The target is an acyl carrier protein from Pseudonocardiaceae, or possibly one domain of it. The site is mostly helical, with a short stretch of loop, and it mixes charged side chains with hydrophobic ones. The binder is a nanobody of 118 residues.

Target sequence: MTARLREILVDLLDLDRELADTDGRHTVEDWNSLAHVRIVHALETEFAVRLPDWVLTADRITVAELAKLIESA

Starting nanobody: QVQLVEYGGGSVQAGGYLRLSCVASGSISSIIDIGWYRQAPGKERELVASISRSGRTSYADSVKGRFTISRDNAKNTVYLQMNSLKPEDTAVYYCAALSLSGSIREYWGQGTQVTVSS

Predicted structure:
Amino acid sequence: MTARLREILVDLLDLDRELADTDGRHTVEDWNSLAHVRIVHALETEFAVRLPDWVLTADRITVAELAKLIESA
Amino acid sequence: QVQLVEYGGGSVQAGGYLRLSCVASGSISSIIDIGWYRQAPGKERELVASISRSGRTSYADSVKGRFTISRDNAKNTVYLQMNSLKPEDTAVYYCAALSLSGSIREYWGQGTQVTVSS
Repeated sequence: MTARLREILVDLLDLDRELADTDGRHTVEDWNSLAHVRIVHALETEFAVRLPDWVLTADRITVAELAKLIESA
Repeated sequence: QVQLVEYGGGSVQAGGYLRLSCVASGSISSIIDIGWYRQAPGKERELVASISRSGRTSYADSVKGRFTISRDNAKNTVYLQMNSLKPEDTAVYYCAALSLSGSIREYWGQGTQVTVSS
């Protein structure tokens, strides 16, 4: 669910704004390597999915791409 | 509330090994991952290794091939096997858990010193 995905991201990154579909690791300063690992683990747990291994190390990945991966998993 | 207690720190010579343990108790059903972090004097805390609820592991580049994270669910314990230790691995090692029960919560242990002498 895209809304829940955004809630998790905003919470983990401690943001005070909404995220657009085009936002991602390359557009959010606090979305560093530590935050990214935590985000992946949270999404896998919340949505009961296993994301592809390349996602853990992706330098450029957007909210839309994460949502699509979760929906197709 | 989640409580974390670290065990296994100490001093070893370069090339040696140590095994750290992190025992979790309390409201552990909401934990989504447990990880090991380290902080050397004058440096920022960094992720060393983490293991998710589903068993997915992640490692810092500096420790890949030398460190292994694992979990024993029956004991609510997460281990870090540290092999081929280098002086650069000297730091305080912290166990941390991330939980999700509505909102995200972080829980940290008190830390355990690891010292690797050449």

Residues are numbered sequentially along each chain, not by an antibody scheme. Every structure and every change in binding described here is computed, not measured. Each candidate is made from the best design so far, the parent, and compared with it.

What does E106V do? In the nanobody's CDR3, Glu106 forms a salt bridge with the target's Arg38.

Prediction: Binding is about the same, and the parent stays. Val106 rests against Arg38, while the binder's Ile32 gains contact with the target's His41. Nonpolar contact may make up for the lost charge pair.

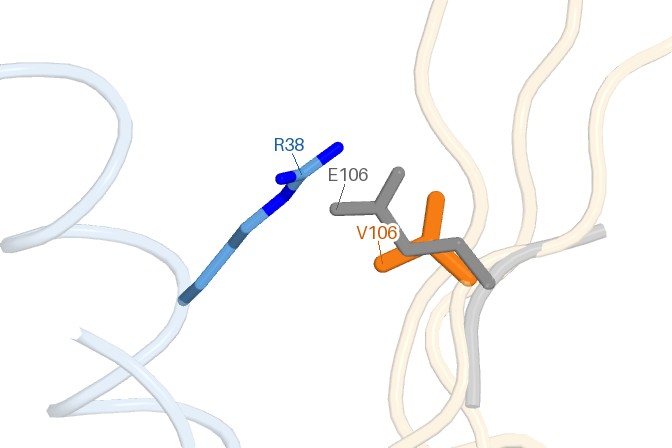
E106V beside Arg38, with the old side chain in gray, the new one in orange and target residues in blue. In every panel, a dashed line is a polar contact in that particular model; the text follows the consensus of the predictions, so the two can differ.

What happens with S52G? Ser52, in CDR2, lies against the target's His41.

Prediction: The modelled interaction gets stronger, and this candidate becomes the parent. Gly52 only grazes His41, but the binder's Arg53 now reaches the target's Thr45, and its Arg56 meets His41. Removing the side chain probably lets the loop settle closer to the helix.

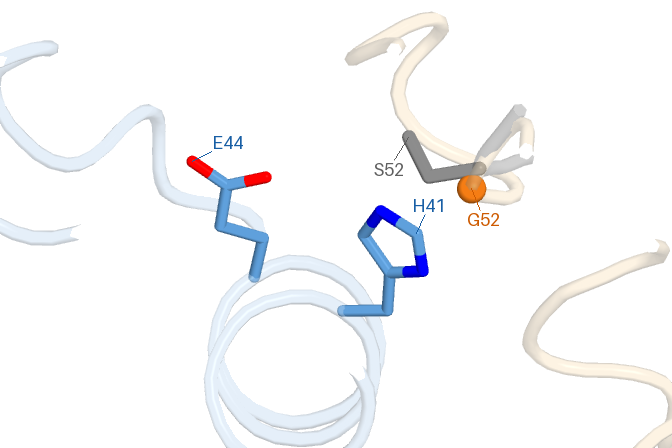
S52G with the target's His41 and Glu44.

How does R53G/S54R/I104V fare? In CDR2, Arg53 touches the target's Thr45 and Ser54 hydrogen-bonds to Glu44. In CDR3, Ile104 sits against Asp11 and Leu12, with a backbone hydrogen bond to Asp11.

Prediction: Predicted affinity hardly moves, so the parent is kept. Gly53 bonds to Thr45 through its backbone, Arg54 lies along Glu44, Thr45 and Ala48, and Val104 keeps the isoleucine's contacts. The binder's Ser58 also gains a hydrogen bond to His41. Gains and losses may simply cancel.

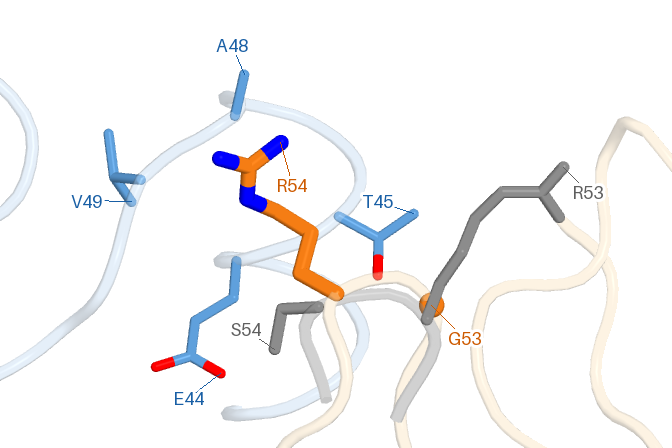
S54R and R53G near the target's Glu44, Thr45, Ala48 and Val49.

What about R53I/R56N/E106K? The binder's Arg53 touches Thr45, and its Glu106 pairs with Arg38. Arg56 forms salt bridges with the target's Glu44 and Asp53, bonds to the Leu51 backbone and contacts His41 and Leu56, though it sits near the like-charged Arg50.

Prediction: This is expected to be a far weaker binder, and it is dropped. No reliable bound arrangement emerges. Losing the salt bridges while putting a positive lysine by Arg38 is a plausible cause, but the mutations cannot be judged separately.

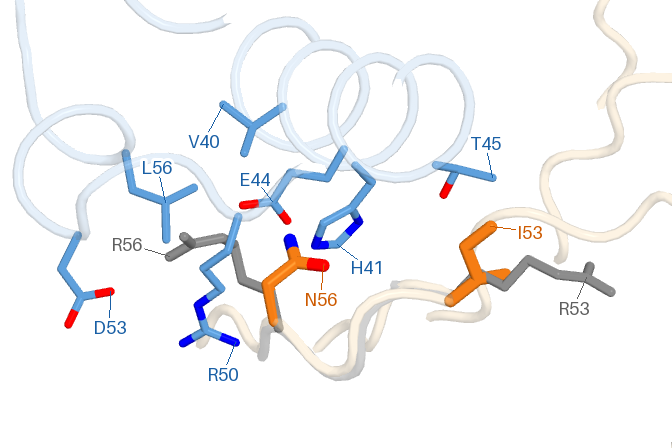
R56N and R53I laid onto the parent's pose, near the target's His41, Glu44, Thr45 and Asp53.

What is the effect of I51E? Ile51, in CDR2, only brushes the target's His41.

Prediction: The mutation is expected to hurt, and the parent stands. Glu51 is just as marginal a contact, so the interface offers no explanation. This position usually faces a nanobody's core, where a charge could unsettle the base of the loop.

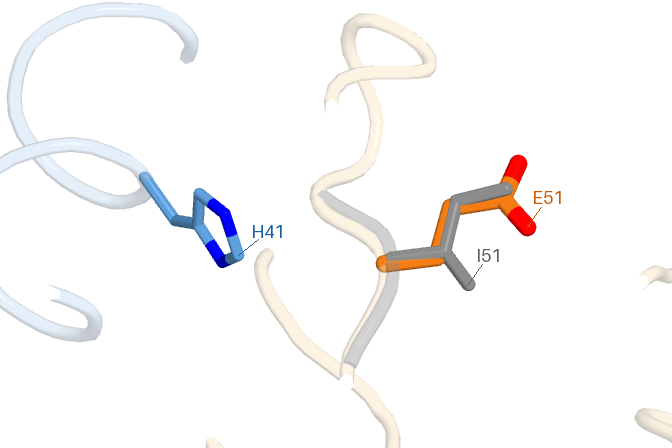
I51E and the target's His41.

Where does D33N/G102D/I104S lead? Asp33, in CDR1, touches and hydrogen-bonds to the target's His41. In CDR3, Gly102 skims Asp11, while Ile104 bonds to Asp11 through its backbone and covers Asp11 and Leu12.

Prediction: Predicted affinity decreases sharply, and the candidate is set aside. The complex cannot be modelled with confidence. Serine would remove the hydrophobic cover over Leu12, which may matter, though the other mutations could contribute.

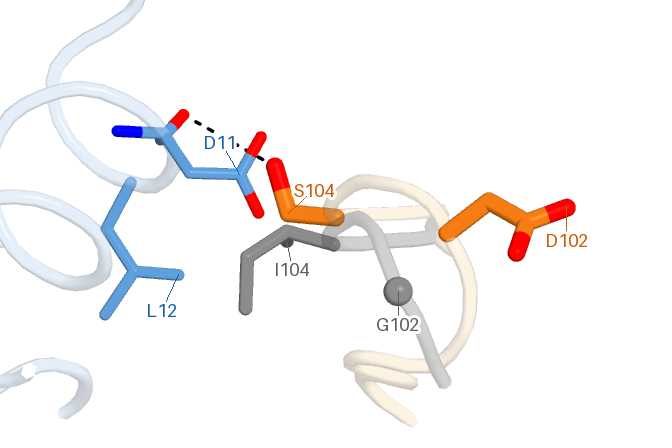
I104S and G102D by the target's Asp11 and Leu12.

How does E106Q compare? The parent's Glu106 still makes its salt bridge with the target's Arg38.

Prediction: The modelled interaction gets weaker, so glutamate stays. Gln106 makes little contact with Arg38. Valine, tested in the starting design, at least lay against the arginine, whereas glutamine seems to give up the charge pair with nothing in return.

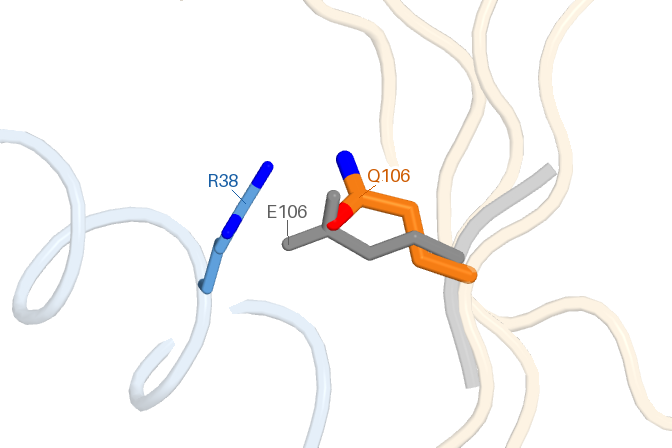
E106Q beside the target's Arg38.

What comes of S54N/R56H/S58Y, all in CDR2? Ser54 hydrogen-bonds to the target's Glu44, and Ser58 touches Val37. Arg56 bridges Glu44 and Asp53 and contacts His41, Leu51 and Leu56, with the target's positive Arg50 close by.

Prediction: The set is predicted to boost binding greatly, giving a new parent. Asn54 keeps the bond to Glu44 and adds one to the Val49 backbone. His56 hydrogen-bonds to Glu44 and Asp53 and nestles against Arg50 and Leu56, while Tyr58 spans Val37 and Thr57. The target's His41 trades its hydrogen bond with the binder's Asp33 for one with Ser50. Histidine probably satisfies the acids without repelling Arg50, and tyrosine covers more surface, but the credit belongs to the group.

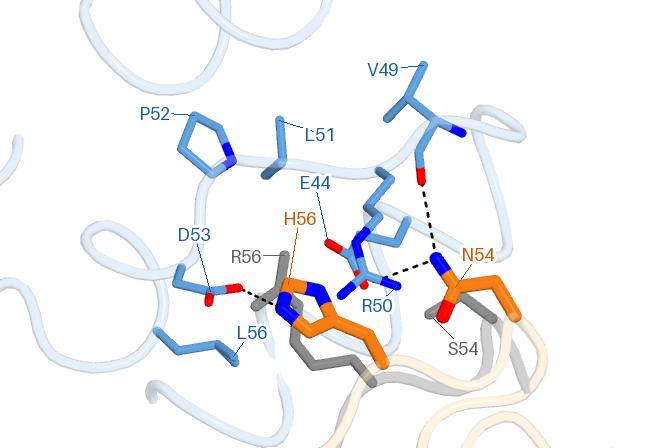
R56H and S54N among the target's Glu44, Val49, Arg50, Asp53 and Leu56.

What does I51T/Y58F do? The binder's Ile51 is barely in reach of His41, and its Tyr58 lies over the target's Val37 and Thr57.

Prediction: A much weaker binder is expected, and neither mutation is kept. Thr51 and Phe58 have the same contacts as before, so these do not account for the drop. A polar residue at 51 may again disturb the loop's support, or the tyrosine hydroxyl may matter.

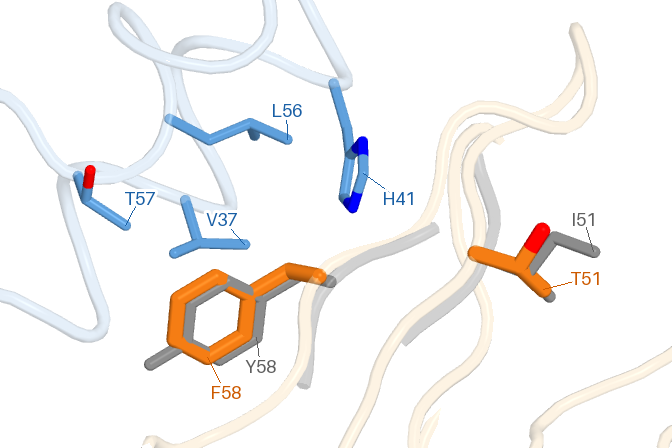
Y58F and I51T with the target's Val37, His41, Leu56 and Thr57.

And S99R? Ser99, in CDR3, has no lasting contact with the target.

Prediction: Modelled binding is essentially unchanged, as is the parent. Arg99 finds no stable partner either, so its charge presumably has little to act on.

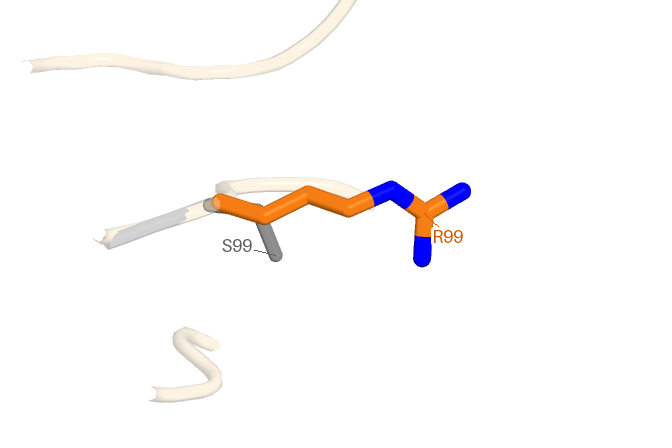
S99R, with no target residue near enough to draw.

How does Y58F/L98F/L100F turn out? Tyr58 contacts the target's Val37 and Thr57. In CDR3, Leu98 leans on Arg38 and Leu100 on Ile8.

Prediction: Predicted affinity decreases, and the parent remains. The phenylalanines keep those contacts, with Phe58 adding Leu56 and Phe100 adding Asp11. However, the binder's framework Tyr37 loses its hydrogen bond to Arg38, and Ile104 loses its hold on Asp11, backbone bond included. The larger CDR3 rings may be displacing their neighbors, though Y58F could share the blame.

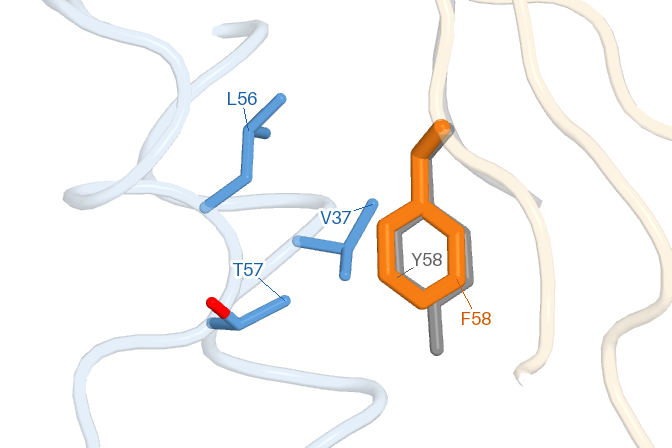
Y58F against the target's Val37, Leu56 and Thr57.

What follows from D33E? In this parent, Asp33 touches the target's His41 without hydrogen-bonding to it.

Prediction: No real change in binding is expected, and aspartate is retained. The longer Glu33 keeps the His41 contact and reaches Arg38 for a salt bridge. That arginine already pairs with the binder's Glu106, so another acid may add little.

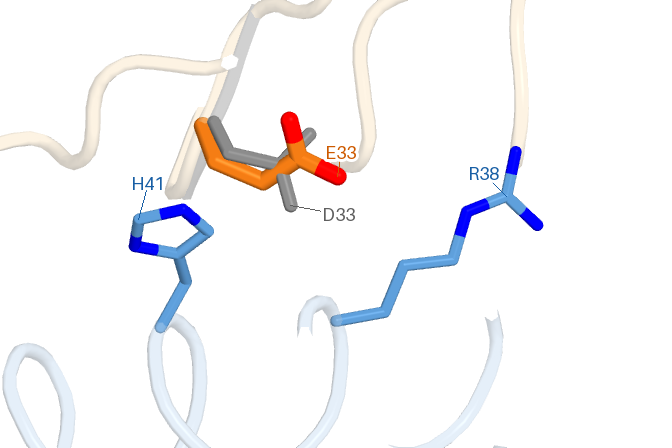
D33E with the target's Arg38 and His41.

What happens with G55Q? Gly55, in CDR2, makes only glancing contact with the target's Arg50.

Prediction: The swap is predicted to diminish binding and is discarded. Gln55 hardly engages Arg50 either, and the binder's Asn54 gains some contact with Glu44, which does not explain a loss. The turn may need a backbone shape that glycine adopts more easily.

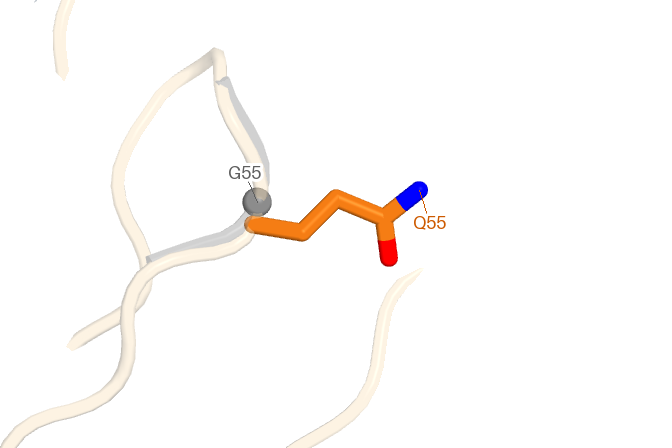
G55Q, with no target residue close enough to show.

How does I32Y/S103K fare? Ile32, in CDR1, rests on the target's Ala42 and Thr45. Ser103, in CDR3, scarcely reaches Asp11.

Prediction: Predicted affinity increases, and the pair is carried forward in a new parent. Tyr32 keeps both contacts, adds His41 and hydrogen-bonds to the Arg38 backbone. Lys103 forms a salt bridge with Asp11. Each longer side chain seems to reach a partner that suits it, though neither is tested alone.

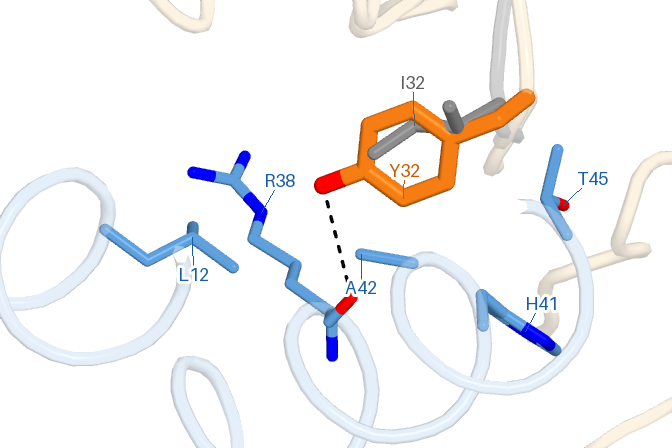
I32Y near the target's Arg38, His41, Ala42 and Thr45.

What about S50K/H56R/I104L? The binder's Ser50 hydrogen-bonds to His41. Its His56 bonds to Glu44 and Asp53 and touches Arg50 and Leu56, while Ile104 holds Asp11 and Leu12.

Prediction: The modelled interaction gets far weaker, so the parent is kept. The candidate has no trustworthy placement on the target. Arginine at 56 was accommodated earlier and leucine is a mild change, so crowding by Lys50 is a reasonable suspect, but an unproven one.

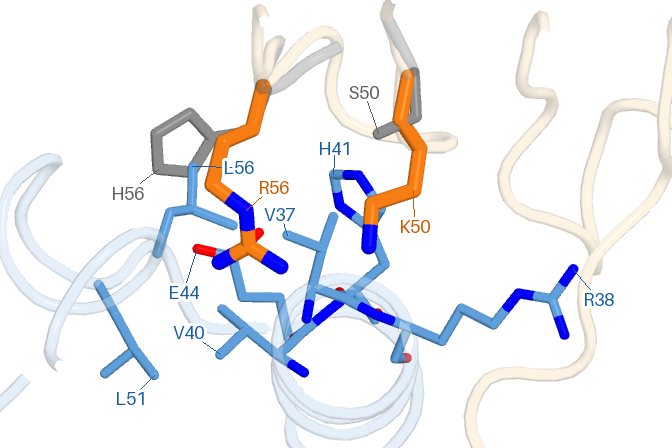
H56R and S50K laid onto the parent's pose, near the target's Arg38, His41, Glu44 and Leu56.

What is the effect of G52T? The binder's Gly52 lies just within reach of the target's His41.

Prediction: This mutation is expected to hurt badly, and glycine stays. No convincing complex is found. With glycine favored over serine, and branched threonine so costly, there appears to be very little room between this loop and the helix.

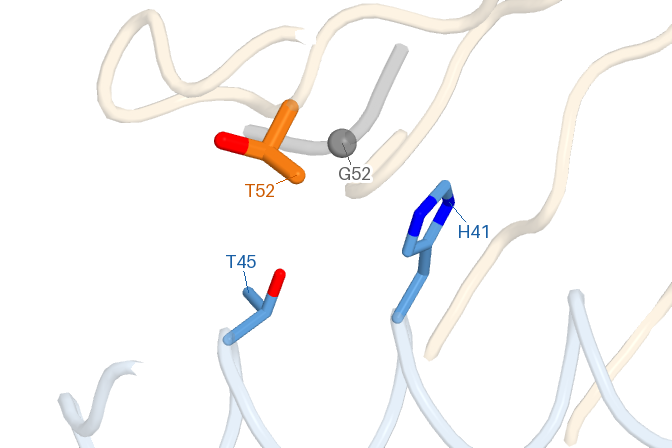
G52T by the target's His41 and Thr45.

What does G102D do by itself? Gly102, in CDR3, makes only faint contact with the target's Arg4 and Asp11.

Prediction: Predicted affinity holds about level, and the parent stays. Asp102 forms no persistent contact with the target. This suggests that it was not the main problem in D33N/G102D/I104S, although that candidate had a different parent.

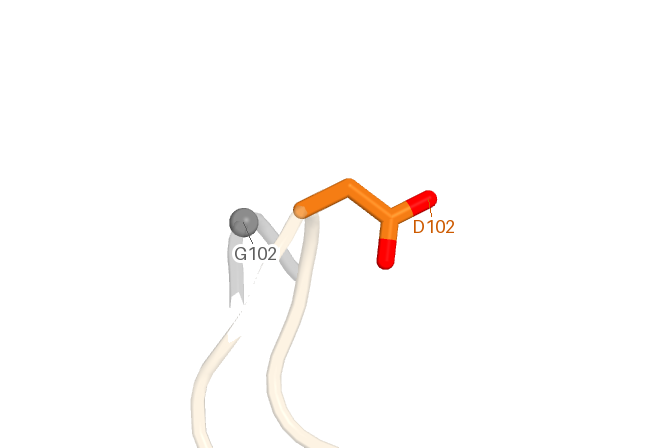
G102D, with no target residue within drawing range.

The best design overall carries I32Y/S52G/S54N/R56H/S58Y/S103K. It is expected to be a far stronger binder than the starting nanobody, and its interface is modelled with confidence.

Final nanobody: QVQLVEYGGGSVQAGGYLRLSCVASGSISSIYDIGWYRQAPGKERELVASIGRNGHTYYADSVKGRFTISRDNAKNTVYLQMNSLKPEDTAVYYCAALSLSGKIREYWGQGTQVTVSS

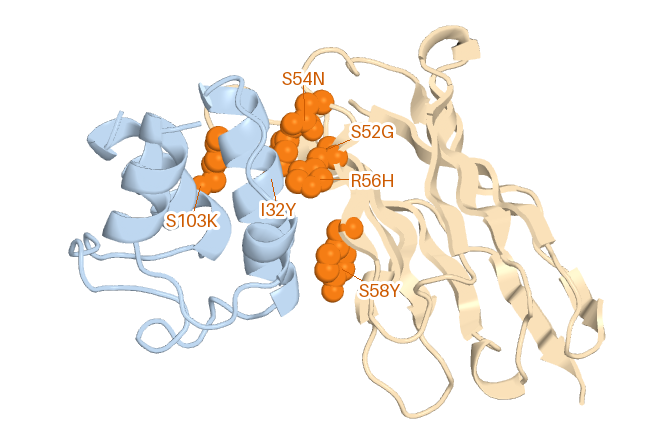
The whole final complex, with the target in pale blue, the binder in pale orange and side chains that differ from the start as orange spheres.

So what does this target want? Along its helix from Leu34 to Thr45, the predictions favor a close fit: glycine at binder position 52, a small hydrogen-bonding Ser50 beside His41, and Tyr32 lying over His41, Ala42 and Thr45. Framework Tyr37 and Leu47 cover the target's Leu34. Around the target's Glu44, Arg50 and Asp53, they favor the hydrogen-bonding Asn54 and His56, together with an aromatic Tyr58 over Val37, Leu56 and Thr57.

In CDR3, the favored design pairs Glu106 with the target's Arg38, although valine did about as well there, and Lys103 with Asp11. It also keeps a hydrophobic residue at 104 against Leu12. Positions 99 and 102 tolerate the charges tried, without predicted benefit.

The predictions argue against a side chain at 52, glutamine at 55 or 106, and replacing Ile51 with an acid. Less certainly, because they come only in combinations, they also disfavor threonine at 51, lysine at 50 or 106, serine at 104, and phenylalanine at 58, 98 or 100.